# Tuning an antibody against a DUF4255 protein

The target is a DUF4255 domain-containing protein from Acetobacteraceae, possibly just one domain of it.

Target sequence: MDGSILGDASLSLQRMLEDEIRISFPDTSVSLESPKLARPNAPGEMVVSLWLHRVSRQADMLNHPPRRIGPDRVEAPRLPIDLHFLATPLGGDAVTRQRLLGVTLQALQANAVLAADRLAAPLVAAGIDALRLHLEPYDTEDLARLWHALSEPFELCAAYVVDFVLLPAGSQPRPAARVVDRRLRFGAAPAVAG

The binder is an antibody Fv, numbered sequentially along each chain.

Starting design: VH: QVQLVQSGGEVKKPGASVKVSCKASGYIFRQSDISWVRQAPGQGLEWMGWISPRNGKTNYEQKFQGRVTMTTDTSTGTAYMELRSLTSDDTAVYYCARDNNEIYGVDPEDGLDVWGQGTTVTVSS VL: DIQLTQSPDSLAVSLGERATINCKSSQSLYDEFFEINELAWYQQKPGQPPKLLIYWGSTRASGVPDRFSGSGSGTDFTLTISSLQAEDVAVYYCQQRYTAPYTFGGGTKVDIK

The site centers on the target strand from L52 to R57 and the turn leading to N63. Around it lie the stretches L79 to D82 and E136 to L146, and loops near both ends of the target chain. All structures and binding effects here come from computation, not measurement.

## 1. Heavy-chain E102D and G105P

In CDR-H3, E102 packs against target R54, while G105 grazes target H53 and R54. The pair is predicted to be harmful. No reliable pose emerges, so a shorter acid and a stiffer backbone are both possible causes.

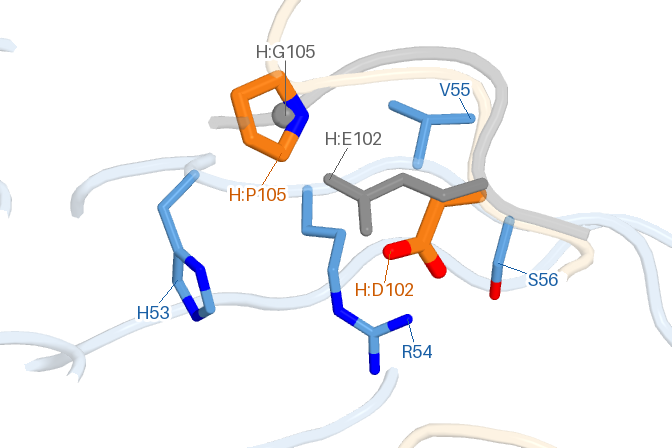
Heavy-chain E102D and G105P, laid onto the earlier pose by target H53 to S56, with old side chains gray, new ones orange and the target blue. Dashes in these pictures mark polar contacts in a single prediction; the description keeps to bonds found in a majority of the models.

## 2. Heavy-chain E102F and light-chain Y98E

Heavy-chain E102 lies against target R54, and light-chain Y98, in CDR-L3, packs and hydrogen-bonds with target N63. This design underperforms badly in silico. Its pose is uncertain, but losing an acid beside arginine or an aromatic packing surface could each be costly.

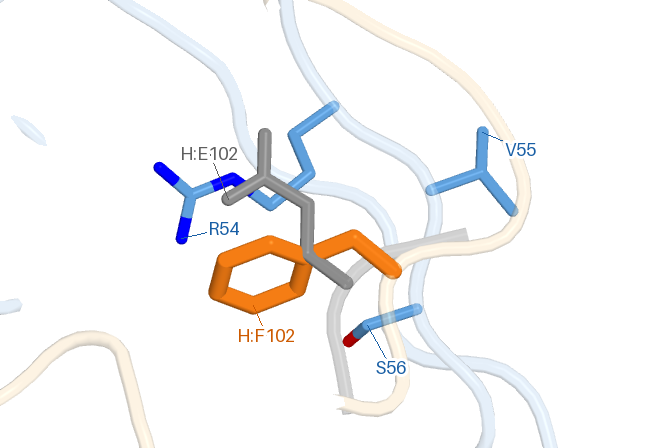
Heavy-chain E102F near target R54, V55 and S56.

## 3. Heavy-chain R54F and light-chain R97P

Heavy-chain R54, in CDR-H2, forms a salt bridge with target D82. Light-chain R97 sits near the like charge of target R57. The swaps are predicted to be harmless, without any gain, so the starting design stays. The pose shifts, heavy-chain F54 settles on target E136 and P137, and light-chain P97 makes no lasting contact. New packing and relieved repulsion may offset the lost bridge.

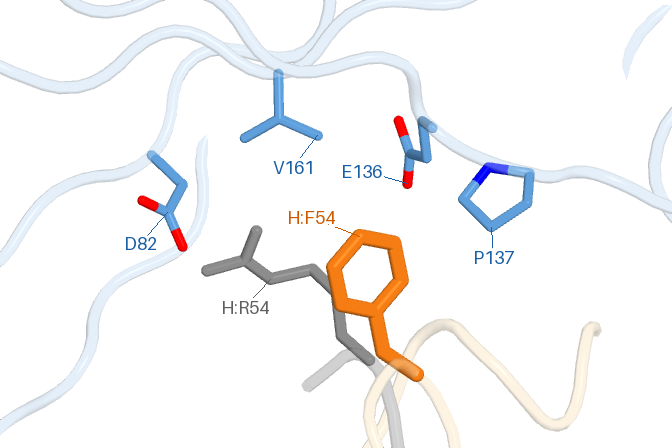
Heavy-chain R54F near target D82, E136 and P137.

## 4. Heavy-chain Y27D and Q31E

In CDR-H1, Y27 brushes target R145, while Q31 hydrogen-bonds to target R54 and Y138. In silico, the design underperforms. No dependable pose explains why, though added acids may be unwelcome near target E136 and D142.

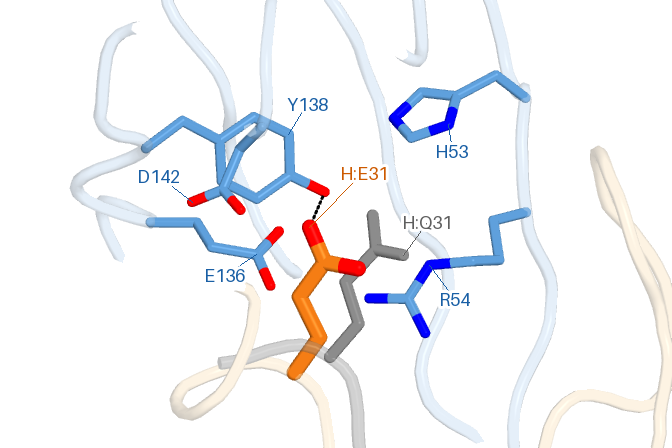
Heavy-chain Q31E among target R54, E136, Y138 and D142.

## 5. Heavy-chain F29Y and Y104I

F29 only skims target D142. Y104 packs on target V55 and pairs with its backbone. The predicted effect is neutral, and neither swap is kept. Y29 remains marginal, while I104 preserves the V55 contacts and reaches target V179 and R182. Backbone pairing probably explains the tolerance, since it needs no aromatic ring.

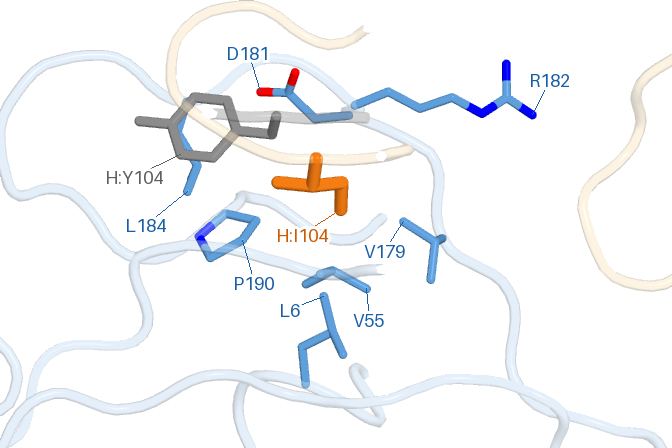
Heavy-chain Y104I near target V55, V179 and R182.

## 6. Heavy-chain Y27Q

Y27 has just its glancing contact with target R145. Glutamine is predicted to be harmless but no improvement, and is left behind. In a shifted pose it grazes target D139, E141 and D142, which suggests a peripheral position.

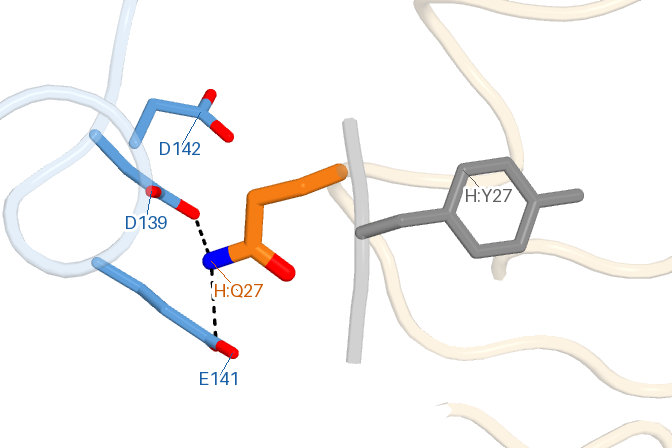
Heavy-chain Y27Q near target D139, E141 and D142, with the old binder laid onto the new pose.

## 7. Light-chain W56D

W56, in CDR-L2, makes little contact with target R57. This swap is predicted to be very helpful and gives the best design so far. D56 forms a salt bridge with R57, joining the heavy-chain D110 and light-chain E38 bridges seen at the start. Nearby packing grows too, including light-chain F34 on target L62. An acid likely complements this arginine better than a bulky, underused ring.

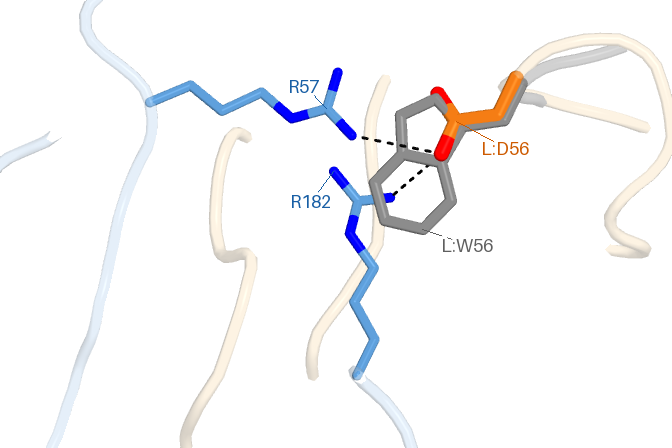
Light-chain W56D near target R57 and R182, with the old binder laid onto the new pose.

## 8. Heavy-chain Y27L and V106E

Y27 brushes target R145, and V106, in CDR-H3, packs on target A149 and L150. The design falls far short of the best design so far in silico. L27 gains a backbone hydrogen bond to R145, but E106 hardly reaches A149, and heavy-chain I28 and R30 lose packing on target Y138. A charge beside a nonpolar patch and a loosened CDR-H1 may both contribute.

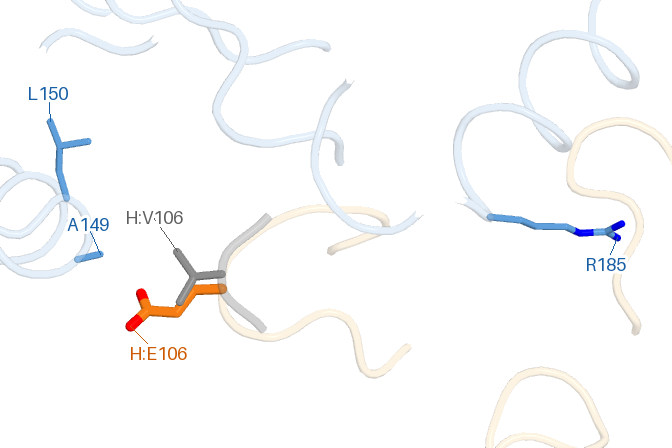
Heavy-chain V106E near target A149, L150 and R185.

## 9. Heavy-chain G105P and light-chain A100W

Heavy-chain G105 skims target H53 and R54, while light-chain A100, in CDR-L3, has no stable contact. Together they are predicted to be very harmful. As in design 1, which shares G105P, no reliable pose is found. Proline may distort the loop, though tryptophan's bulk could also matter.

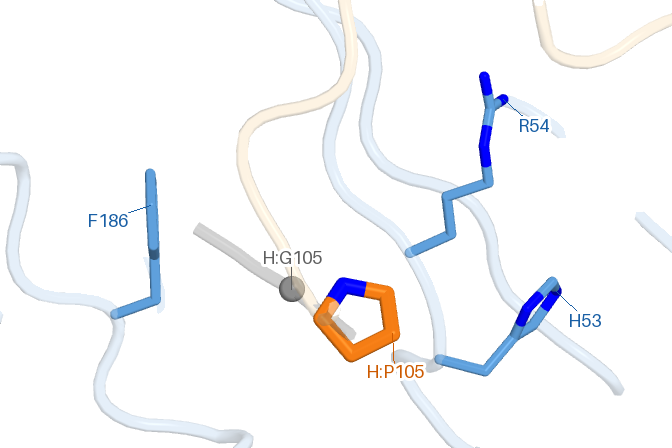
Heavy-chain G105P near target H53, R54 and F186.

## 10. Heavy-chain Q31H and light-chain A100F

Heavy-chain Q31 hydrogen-bonds to target R54 and Y138, and light-chain A100 makes no lasting contact. The pair outperforms the best design so far in silico, and both swaps carry forward. Heavy-chain H31 keeps those bonds and adds packing on Y138, while light-chain F100 covers target A59 and D60. Either ring could supply the gain by burying more surface.

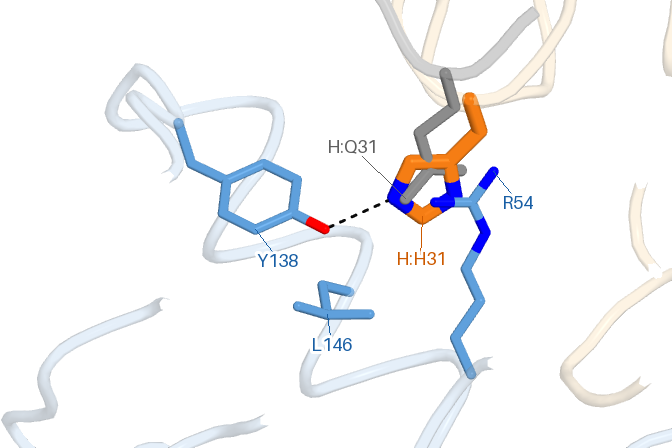
Heavy-chain Q31H near target R54, Y138 and L146.

## 11. Heavy-chain I103V and light-chain I36F

Heavy-chain I103 pairs with the backbone of target V55 and packs on V55 and R57. Light-chain I36, in CDR-L1, grazes target R57. The design holds level in silico and is not adopted. Heavy-chain V103 keeps isoleucine's contacts, probably because both are branched and nonpolar. Light-chain F36 reaches target R182 without evident benefit.

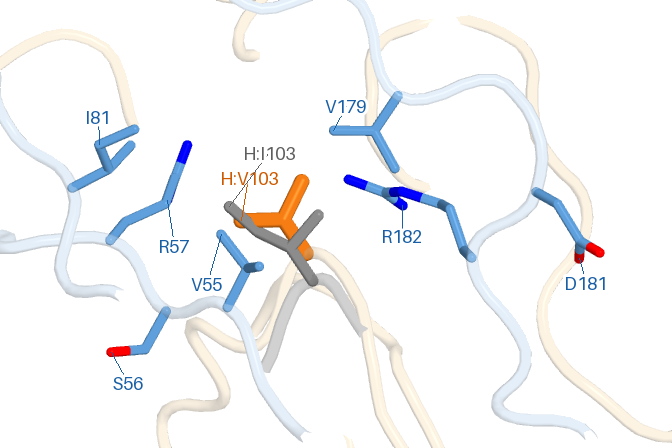
Heavy-chain I103V near target V55, S56, R57 and I81.

## 12. Heavy-chain I103V and light-chain E32S

Heavy-chain I103 lies along target V55 and R57, and light-chain E32 forms a salt bridge with target R174. These swaps are predicted to be harmless, and the best design so far stands. Valine again preserves the contacts, while serine gives up the bridge, suggesting that this outlying charge pair adds little.

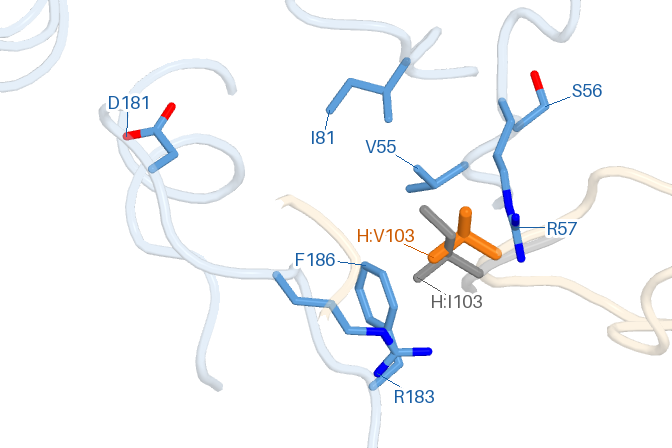
Heavy-chain I103V near target V55, R57 and F186.

## 13. Heavy-chain V106P and E109G

In CDR-H3, V106 now packs on target F186, and E109 brushes target R183. The combination is predicted to be helpful and becomes the best design so far. The pose shifts: P106 has no steady contact, the G109 backbone hydrogen-bonds to target R57, and heavy-chain I103 gains packing on target S56. The loop may fit the strand better, but neither swap can be credited alone.

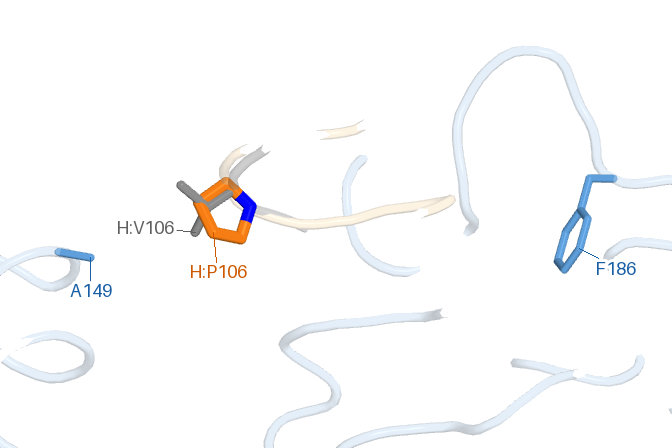
Heavy-chain V106P near target A149 and F186.

## 14. Heavy-chain I103G and light-chain F33L

Heavy-chain I103 packs on target V55 to R57 and F186. Light-chain F33, in CDR-L1, covers target M1, L79 to I81 and L184. The design underperforms by a wide margin in silico. Heavy-chain G103 retains only the backbone pairing with V55, and light-chain L33 reaches only L79 and P80. Lost nonpolar packing, at either position or both, is the likely cause.

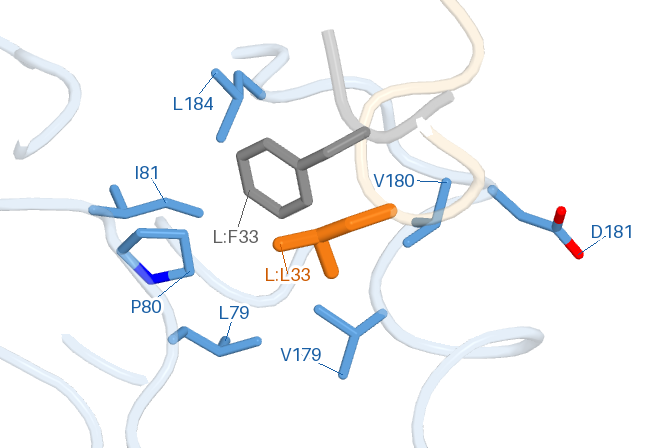
Light-chain F33L near target L79, P80, I81 and L184.

## 15. Heavy-chain R54S and I103V

Heavy-chain R54 now only skims target Q58 and D82, while I103 lies across target V55 to R57 and F186. No real change is predicted, and neither swap is kept. S54 leaves the interface and V103 preserves the packing. As design 3 also suggests, the heavy-chain arginine seems dispensable.

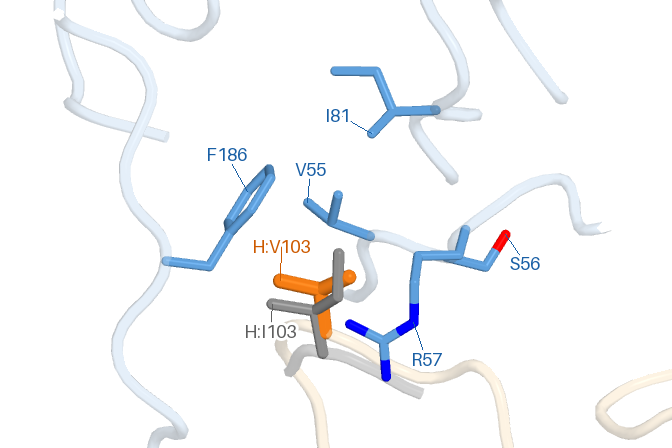
Heavy-chain I103V beside target V55, S56, R57 and F186.

## 16. Heavy-chain G105R and light-chain Y102W

Heavy-chain G105 grazes target H53, and light-chain Y102, in CDR-L3, grazes target A59 and L62. This pair is predicted to be harmful. Light-chain W102 packs on A59, while heavy-chain R105 brushes target R54. Every design replacing G105 underperforms, hinting that the loop needs glycine's flexibility, although each includes another swap.

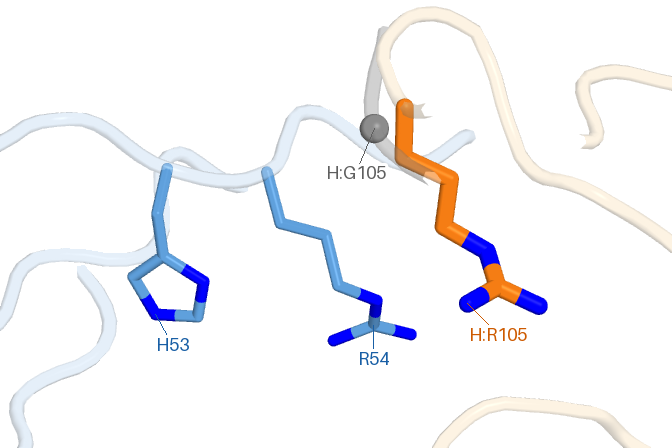
Heavy-chain G105R near target H53 and R54.

## 17. Light-chain F33N and F100G

F33 spreads over target M1, L79 to I81 and L184, and F100 rests on target A59. In silico, removing both rings underperforms the best design so far. The pose shifts, and N33 hydrogen-bonds to the target R78 backbone but packs only on L79. G100 has no stable contact. The new bond probably cannot repay the lost packing.

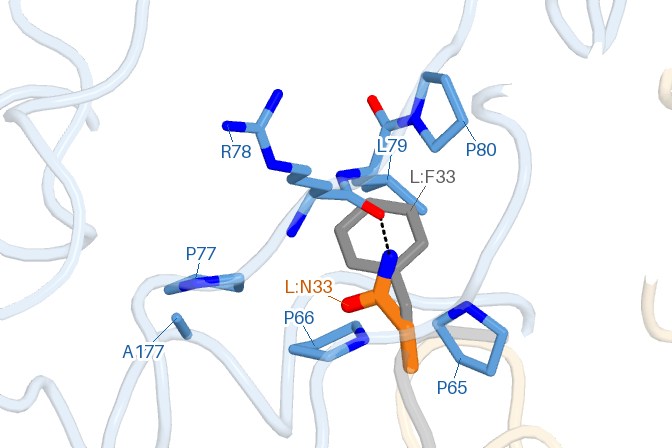
Light-chain F33N near target R78, L79 and P80, with the old binder laid onto the new pose.

## What this target wants

The overall best is design 13, which combines light-chain W56D and A100F with heavy-chain Q31H, V106P and E109G. It far outperforms the start in silico, with a confidently modelled interface.

Final design: VH: QVQLVQSGGEVKKPGASVKVSCKASGYIFRHSDISWVRQAPGQGLEWMGWISPRNGKTNYEQKFQGRVTMTTDTSTGTAYMELRSLTSDDTAVYYCARDNNEIYGPDPGDGLDVWGQGTTVTVSS VL: DIQLTQSPDSLAVSLGERATINCKSSQSLYDEFFEINELAWYQQKPGQPPKLLIYDGSTRASGVPDRFSGSGSGTDFTLTISSLQAEDVAVYYCQQRYTFPYTFGGGTKVDIK

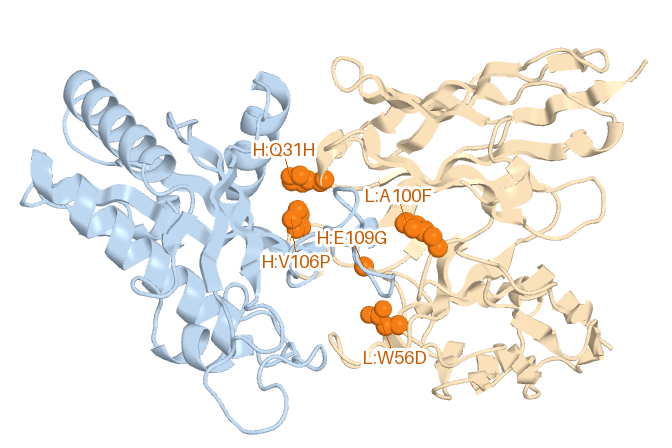
The final complex, with the target pale blue, the binder pale orange and side chains changed from the start as orange spheres.

The predictions favor a CDR-H3 that pairs with the backbone of target V55 and R57, with isoleucine or valine at heavy-chain 103 to add packing. They also favor acids near the strand's arginines: heavy-chain E102 at target R54 and heavy-chain D110 at target R57. Light-chain D56 brings the clearest single-swap gain, although its bridge to R57 is not among the final model's main contacts.

Around this core, the favored design uses rings: light-chain F33 and F34 on the target's P80 and I81 patch, light-chain Y98 at target N63, light-chain F100 on target A59, and heavy-chain H31 against target R54 and Y138. Heavy-chain P106 and G109 are favored as a pair.

With the caution that the evidence comes from paired swaps, the predictions argue against replacing heavy-chain E102 or G105, stripping the side chain from heavy-chain 103, shrinking light-chain F33, or adding acids at heavy-chain 27, 31 or 106.